# Reshaping a minibinder for a universal stress protein

The target was a universal stress protein from the archaeon Nitrosocosmicus, or possibly one domain of it. Its site spanned the stretch from a strand into the following helices, a serine- and threonine-rich loop, and a nearby leucine patch. The binder was a 74-residue, three-helix miniprotein. All structures and effects on binding here are estimates from computation, and none was measured.

Target sequence: MSEEISKIMVGIDGSEASIKAVRKVLDMAKKYSAEVIAIHISLIPYYLRRLPQSGWEELRAYDDEQMKIWLKNIMIEANEKNIHFKALVKETTSSIVNEIIRSADAENIDLIVLGSTGKSRLDRMLVGSVAQGVMTNAKCSVLVVR

Starting binder: MPYFDALSPAVRRVMTRLIIALRRYRRLKLSLDDDDPRVQRVLRELDRLLDEVDRIGSREEMDIVYREIRDVVR

A model of the two together, with the target as the first chain:
Amino acid sequence: MSEEISKIMVGIDGSEASIKAVRKVLDMAKKYSAEVIAIHISLIPYYLRRLPQSGWEELRAYDDEQMKIWLKNIMIEANEKNIHFKALVKETTSSIVNEIIRSADAENIDLIVLGSTGKSRLDRMLVGSVAQGVMTNAKCSVLVVR
Amino acid sequence: MPYFDALSPAVRRVMTRLIIALRRYRRLKLSLDDDDPRVQRVLRELDRLLDEVDRIGSREEMDIVYREIRDVVR
């Protein structure tokens, strides 16, 4: 049935709130027998090309490794629950809102899940703006997890 | 900030402005593309600040700069 939830995308930024949101998404995915895609939007690479090459590659490598650490226990949990889970890291010149929407469209996502808070104090004050922008422009359902 | 004591006063001033500009960049990028004039203005400020710290910073100070950038932009 076309209204059933079969693919869920969840935004992550490494905050405790976003990791908790991923775990809640795993519980939902088990109930709906849905696939889960976790997405992280990286803002680092483009404008920092002016840094020396070694510094640039170090920042990029660190971001990839942190993603693996953030999701290590989540991936184990997903496997134990027989949930198909994958993670994407996207670099973009677009806004975070536009990149989430574009990625959800490309992956045929039925539900986008976002945390209500971010990594830093400033990010926590602004996360509502991402959720609002995604809710306004997404073609699928959007859930904000508190 | 333990790393702040390792920086010369001139590098500390530039680092402070760099962190402010990076945080503004992240805020704008929540909803704006790089093409937006407000984003471009901050990117030009970032370029100026990176040029300045490259001119005045030691190799050791630059390692601190990279660490702070990493923590802010992620």
């Amino acid at each position: 049935m076309s209204e059933e939830i079969s693919k869920i995308m969840v935004g992550i930024d490494g905050s405790e709130a976003s990791i908790k949101a991923v775990r809640k998404v795993l519980d939902m995915a088990k109930k709906y027998s849905a696939e889960v895609i976790a997405i992280h939007i990286s803002l680092i690479p483009y404008y920092l090309r002016r840094l020396p090459q070694s510094g640039w590659e170090e920042l990029r490598a660190y971001d990839d490794e942190q993603m693996k650490i953030w999701l290590k226990n989540i991936m184990i949990e997903a496997n134990e629950k027989n949930i198909h889970f994958k993670a994407l890291v996207k670099e973009t010149t677009s806004s975070i809102v536009n990149e989430i929407i574009r990625s959800a469209d490309a992956e045929n996502i039925d539900l986008i899940v976002l945390g209500s808070t971010g990594k830093s104090r400033l990010d926590r004050m602004l996360v509502g703006s991402v959720a609002q922008g995604v809710m306004t422009n997404a073609k699928c359902s959007v859930l904000v997890v508190r | 900030m333990p790393y702040f004591d390792a920086l010369s006063p001139a590098v500390r001033r530039v680092m402070t402005r760099l962190i402010i500009a990076l945080r503004r960049y992240r805020r704008l990028k929540l909803s704006l593309d790089d093409d937006d004039p407000r984003v471009q203005r901050v990117l030009r400020e970032l370029d100026r600040l990176l040029d300045e710290v490259d001119r005045i910073g030691s190799r050791e100070e630059m390692d601190i700069v990279y660490r702070e950038i990493r923590d802010v932009v992620r």

Each mutant carried one or more swaps in the binder and was compared with the parent sequence, meaning the best design up to that point.

## Contacts along the helices

In silico, Tyr25→Ile + Arg26→Asn + Tyr66→His + Arg74→Tyr lowered affinity. In the parent, Tyr25 had rested on the target's Tyr47, Arg26 had formed a salt bridge with its Asp123, and Tyr66 had covered its Gly55. Arg74 had sat near a like charge, the target's Lys119. Any relief of that repulsion may have been outweighed by losses elsewhere, but the mutant could not be placed reliably enough to tell.

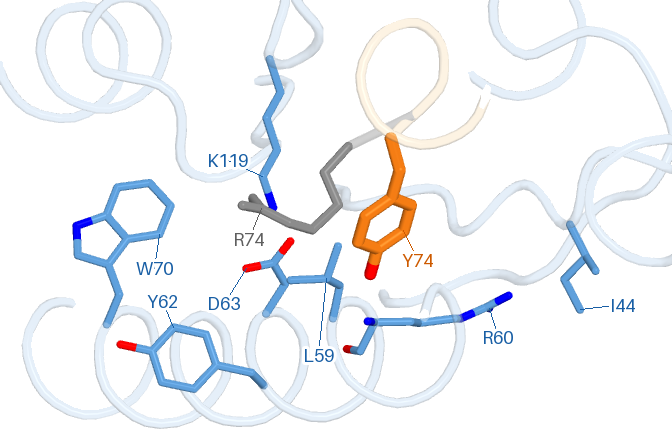
Arg74→Tyr near the target's Leu59, Tyr62 and Lys119, with the old side chain in gray, the new one in orange and target residues in blue. In every panel, a dashed line is a polar contact in that particular model; the text goes by what most predictions agree on, which may be fewer bonds.

Arg23→Lys + Lys29→Ala + Asp33→Glu + Val73→Ala: a worse binder, by prediction. Arg23 and Val73 had touched the target's Leu122 and Ile44. Lys29 had lain against the target's Leu43 and hydrogen-bonded to the backbone of Thr93 and Ser94, while Asp33 had bonded to its Ser95 backbone and Asn98. Alanine cannot supply lysine's side-chain bonds, a plausible cost, though with no dependable pose the blame stayed unassigned.

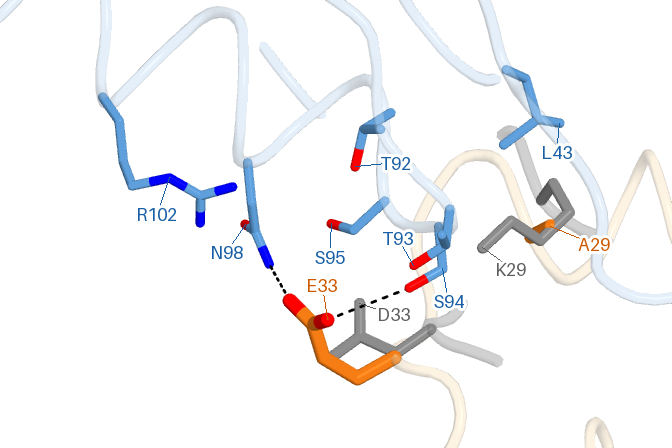
Lys29→Ala and Asp33→Glu beside the target's Leu43, Thr93, Ser94, Ser95 and Asn98.

With Val73→Ala alone, predicted affinity was retained. Valine in helix 3 had met the target's Ile44, whereas alanine only grazed its Leu43 and Pro45. That small hydrophobic contact appeared dispensable, and the parent sequence was kept.

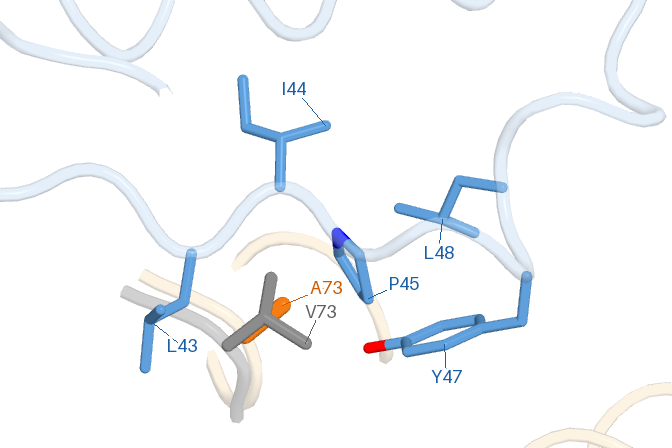
Val73→Ala near the target's Leu43, Ile44 and Pro45.

Given Arg27→Lys, modelled binding stayed about level. Arginine in helix 1 had leaned on the target's Leu126, and the shorter lysine found no lasting partner. The contact seemed to contribute little, and the swap was not adopted.

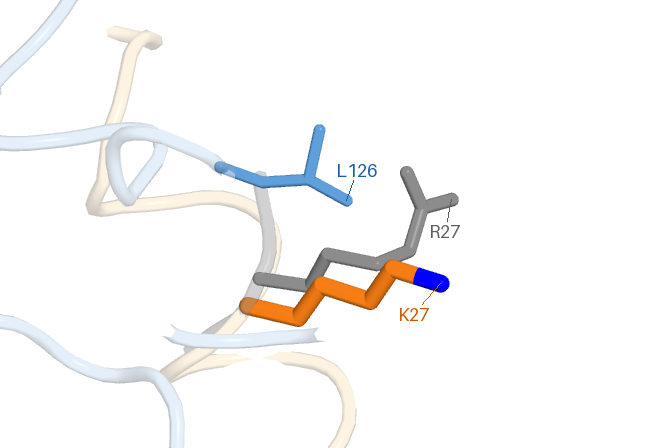
Arg27→Lys next to the target's Leu126.

The Leu50→Val mutant was expected to bind about as tightly as the parent. Leucine in helix 2 had only brushed the target's Leu51, while valine settled against it. The added contact brought no clear benefit, so the parent sequence stood.

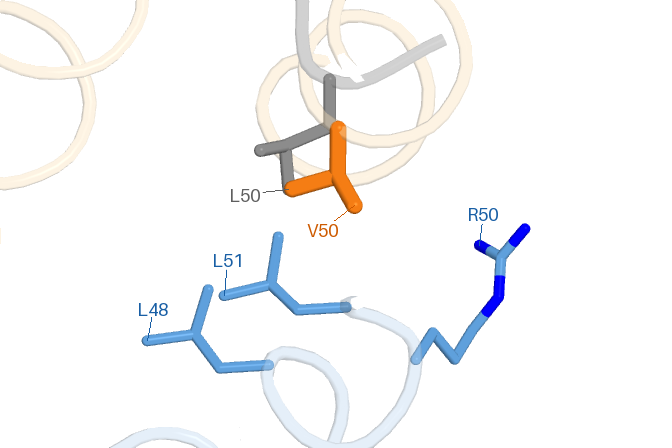
Leu50→Val near the target's Leu48, Arg50 and Leu51.

## The end of helix 1 and its loop

The Asp34→Ser mutant was predicted to be affinity-lowering. Asp34, in the loop after helix 1, had nestled against the target's Thr93 and shared a backbone-to-backbone hydrogen bond with it. Serine could in principle make that bond too, yet the mutant had no trustworthy pose. Aspartate may have helped shape the loop, but the contacts alone did not explain the loss.

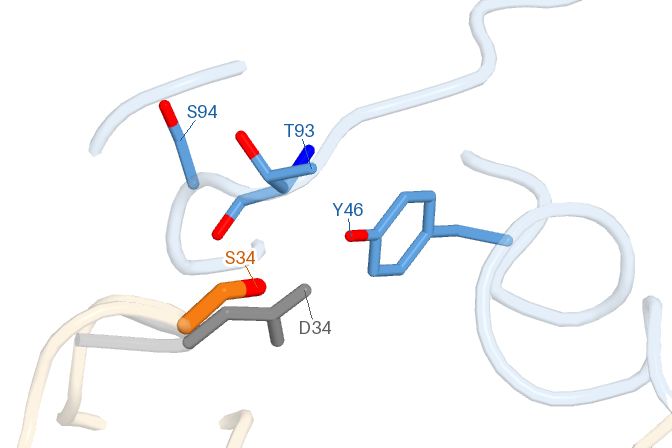
Asp34→Ser, laid onto the earlier design's pose, beside the target's Tyr46, Thr93 and Ser94.

In silico, Leu30→Ile raised affinity. Leucine had bonded through its backbone to the target's Val97 and pressed its side chain against Leu126 and Val130. Isoleucine kept all of this and also reached the target's Ser129. Elsewhere, the target's Tyr47 exchanged contact with the binder's Leu43 for contact with its Val73. The two isomers are similarly hydrophobic, so branching closer to the backbone probably just fitted this patch better. This mutant became the parent sequence.

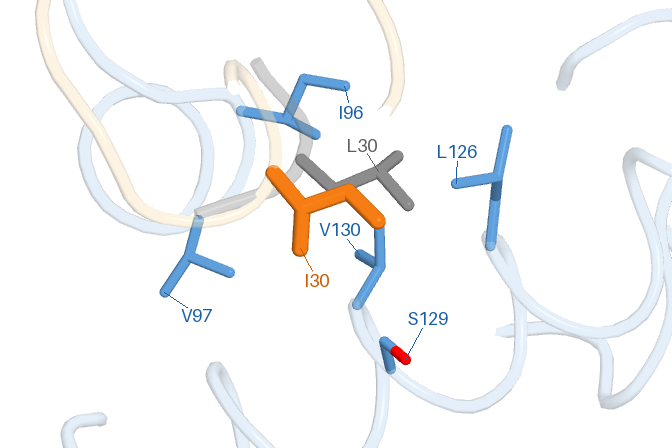
Leu30→Ile among the target's Ile96, Val97, Leu126, Ser129 and Val130.

## The binding face of helices 1 and 2

Tyr25→Asn + Asp51→Arg: a far worse binder, as modelled. In the new parent, Tyr25 had lain on the target's Leu43, and Asp51 had paired with its Arg50. The swaps replaced an aromatic ring with a small polar group and turned an attraction into a likely repulsion. Either could have done the damage, and no convincing complex emerged.

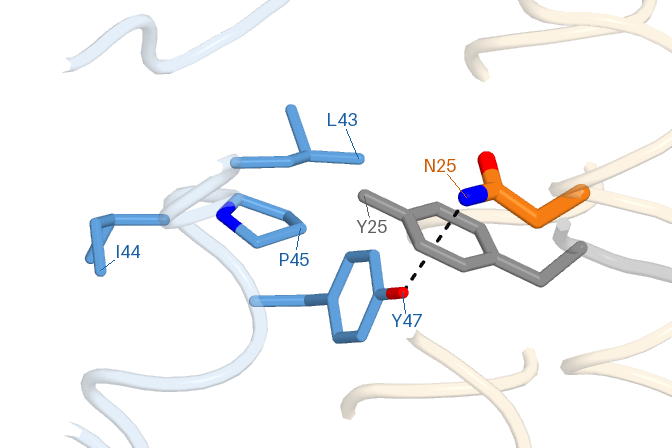
Tyr25→Asn near the target's Leu43, Pro45 and Tyr47.

With Arg26→Glu + Arg27→Met + Ile30→Met + Val73→Tyr, predicted affinity was greatly diminished. Arg26 had touched the target's Leu43 and paired with its Asp123, which glutamate would be expected to repel. Arg27 had met the target's Leu126, Ile30 its Leu126, Ser129 and Val130, and Val73 its Pro45 and Tyr47. A flexible methionine at 30 or a bulky ring at 73 might also have fitted poorly, but the placement was too uncertain to say.

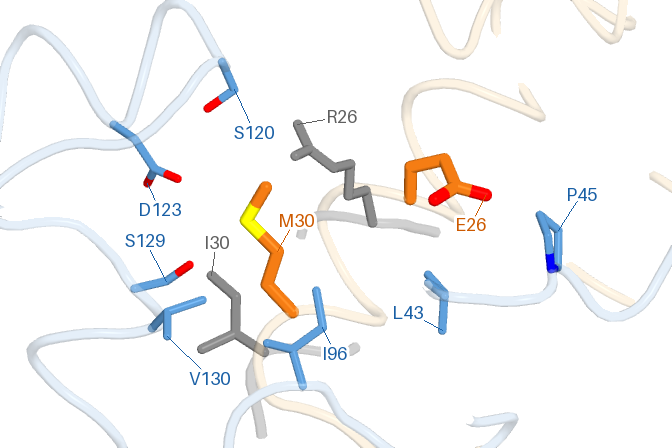
Ile30→Met and Arg26→Glu near the target's Leu43, Asp123, Ser129 and Val130.

Given Lys29→Arg + Asp34→Tyr + Leu43→Ile + Leu50→Met, computed binding dropped. Arg29 kept lysine's contacts and added a bond to the target's Thr92 backbone, while Tyr34 held on to the target's Thr93 and reached Tyr46. The binder's Ile43 lost leucine's contact with that same Tyr46, and position 50 moved from the target's Tyr47 to Leu51. Ile30 gained a backbone bond to the target's Ile96, but the binder's Arg23, Arg26 and Arg27 let go of the target's Leu122, Asp123 and Leu126. Gains around the loop apparently did not offset the losses along the helices.

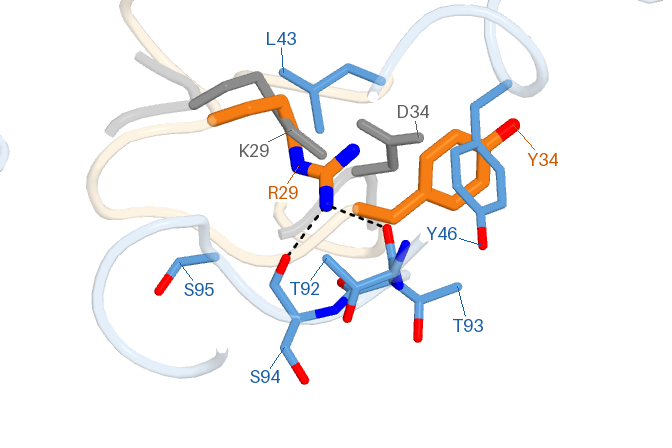
Lys29→Arg and Asp34→Tyr beside the target's Leu43, Tyr46, Thr92, Thr93 and Ser94.

The Arg26→Tyr + Asp47→Asn + Leu50→Glu + Arg70→Leu mutant was expected to bind less tightly than the parent. Tyr26 spread over the target's Leu43, Leu122 and Leu126 but gave up the salt bridge to Asp123. Asn47 reduced the salt bridge with the target's Arg50 to a hydrogen bond. Glu50 put a charge against the target's hydrophobic Leu51, and Leu70 kept arginine's contact with its Leu59 but not Tyr62. Lost charge pairing was one plausible cause, though no swap was isolated.

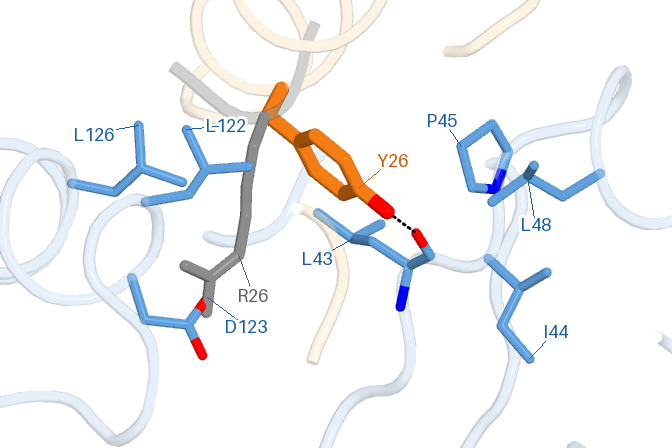
Arg26→Tyr near the target's Leu43, Leu122, Asp123 and Leu126.

The Arg26→Tyr + Lys29→Ala + Asp34→Ile + Leu50→Phe mutant was predicted to be strongly affinity-lowering. It removed the side chains that had bonded to the target's Asp123 and to the backbone of its Thr93 and Ser94. It also altered the residues lying against the target's Thr93 and Tyr47. Stripping several polar groups at once may have unseated the binder, but without a credible pose the swaps could not be judged separately.

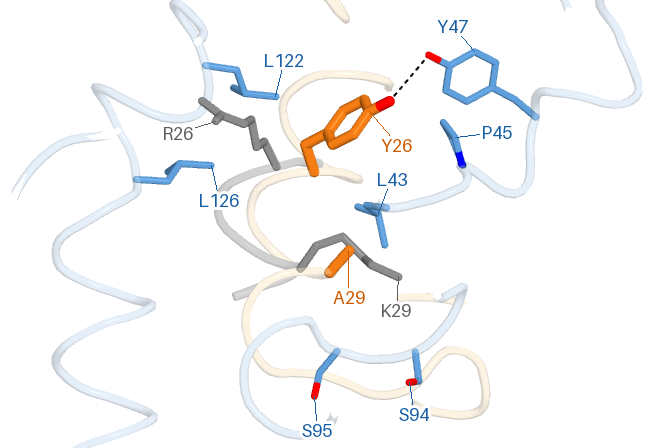
Lys29→Ala and Arg26→Tyr near the target's Leu43, Ser94, Leu122 and Leu126.

## The polar loop and helix 3

In silico, Leu22→Ala + Arg23→Lys + Asp33→Glu + Val73→Ala raised affinity, and this mutant became the parent sequence. Aspartate had bonded to the backbone of the target's Ser95. The longer Glu33 kept that bond and added hydrogen bonds to the target's Ser94, Ser95 and Asn98. Ala22 still met the target's Tyr47, Lys23 slipped off its Leu122, and Ala73 lay on its Pro45 and Leu59.

The whole binder shifted as well. Tyr25 bonded to the target's Tyr46 backbone, Ile30 bonded to its Ile96 backbone, and Leu46 met its Tyr47. Meanwhile Arg26 lost the target's Asp123, Arg27 its Leu126, and Lys29 its Ser94 backbone. Glutamate's reach was an attractive explanation, but the credit belonged to the set. Three of these swaps had fared worse earlier alongside Lys29→Ala, hinting that Lys29 mattered, although positions 22 and 30 also differed then.

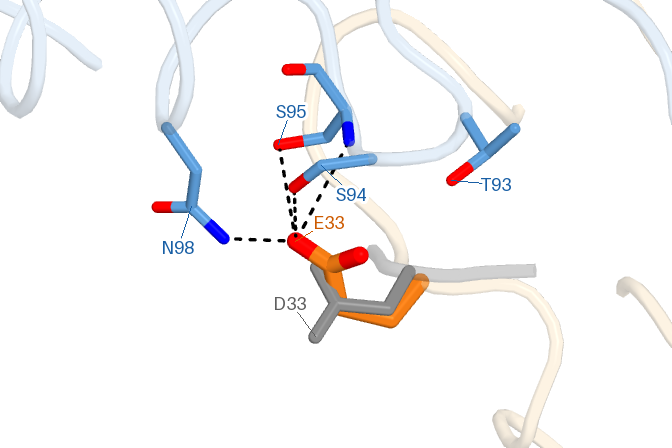
Asp33→Glu beside the target's Thr93, Ser94, Ser95 and Asn98.

Arg74→His: a worse binder, by prediction. In the shifted pose, the binder's last residue had stretched across the target's Leu59 and Tyr62. Histidine only skimmed the target's Ser42, Asp63 and Lys119, while the binder's Arg70 moved from the target's Gly55 to Leu59. The short ring probably could not replace the surface offered by arginine's long side chain.

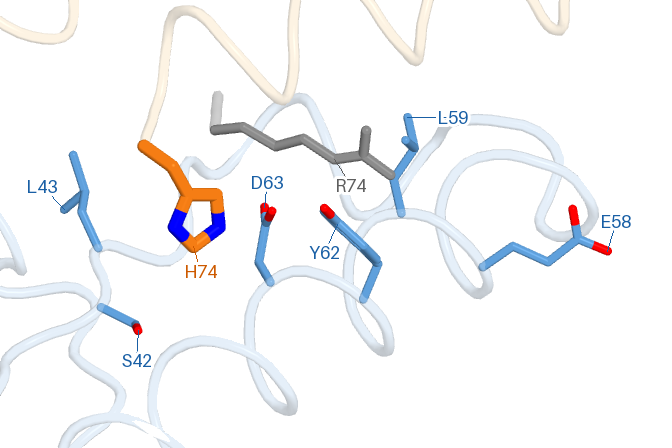
Arg74→His near the target's Ser42, Leu59, Tyr62 and Asp63.

With Leu50→Phe + Arg70→Leu, predicted affinity improved, giving a new parent sequence. Leu50 had touched the target's Arg50, and phenylalanine covered its Leu51 too. Leu70 kept arginine's contacts with the target's Gly55 and Glu58 and also reached Leu51. Arg70's salt bridge to Glu58 disappeared, but the binder's Arg74 left the target's Leu59 and took it over. The pair seemed to enclose the target's Leu51 without sacrificing charge pairing. Each swap had appeared in a weaker mutant before, so their value may have depended on each other or on the shifted pose.

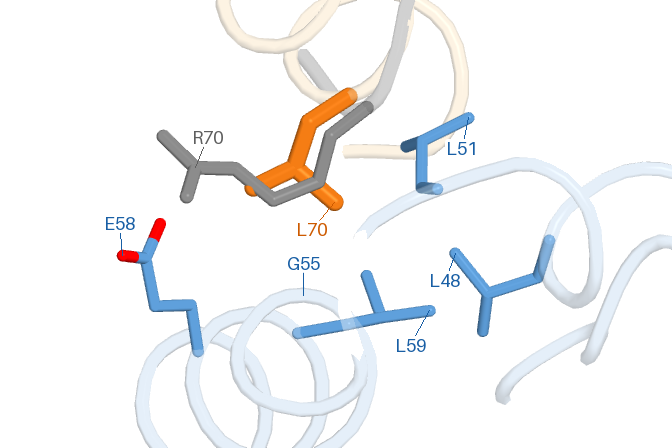
Arg70→Leu near the target's Leu51, Gly55, Glu58 and Leu59.

Given Glu33→Leu, modelled binding dropped. Leucine still touched the target's Ser94 but lost all of glutamate's hydrogen bonds to Ser94, Ser95 and Asn98. New links from Lys29 to the target's Ser94 backbone and from Arg67 to its Glu58 did not compensate. This single swap suggested that the target's loop needed a polar partner, so Glu33 stayed.

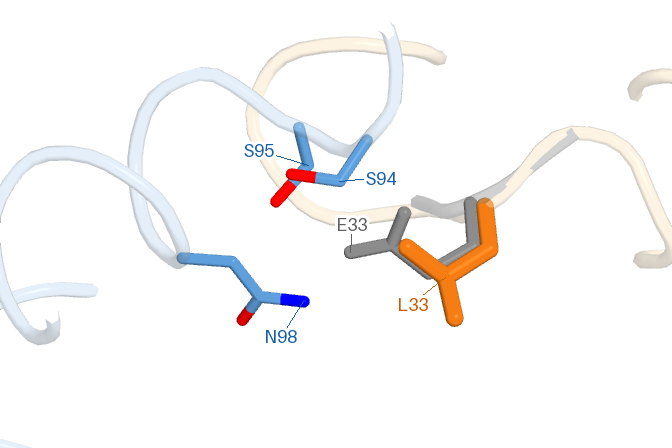
Glu33→Leu beside the target's Ser94, Ser95 and Asn98.

## What the target wanted from a binder

The best design carried Leu22→Ala + Arg23→Lys + Leu30→Ile + Asp33→Glu + Leu50→Phe + Arg70→Leu + Val73→Ala. It was predicted to bind far better than the starting binder, with a confidently modelled interface.

Final binder: MPYFDALSPAVRRVMTRLIIAAKRYRRLKISLEDDDPRVQRVLRELDRLFDEVDRIGSREEMDIVYREILDVAR

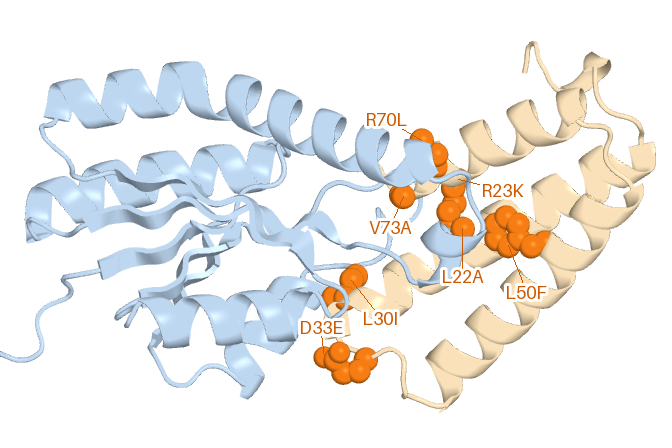
The whole final complex, with the target in pale blue, the binder in pale orange and side chains that differ from the start as orange spheres.

At the end of helix 1, the predictions favored a branched hydrophobic Ile30 against the target's Leu126, Ser129 and Val130, with its backbone bonded to Ile96 and Val97. Around it, they favored polar residues facing the target's Thr93 to Asn98: a long hydrogen-bond donor at 29, glutamate at 33 and aspartate at 34.

Elsewhere, the favored design laid an aromatic Tyr25 on the target's Pro45 and Tyr47 and gathered hydrophobic Phe50, Tyr66, Ile69 and Leu70 around its Leu51. The binder's acidic Asp47, Asp51 and Asp54 answered the target's Arg50, and its long, basic Arg74 reached the target's Glu58 and Tyr62. Lysine at 27 and alanine at 73 were tolerated.

The predictions argued most directly against leucine at 33, serine at 34 and histidine at 74. On weaker evidence from combined swaps, they also discouraged shortening Lys29, replacing Tyr25 or Arg26, and neutralizing or reversing the acids that faced the target's Arg50.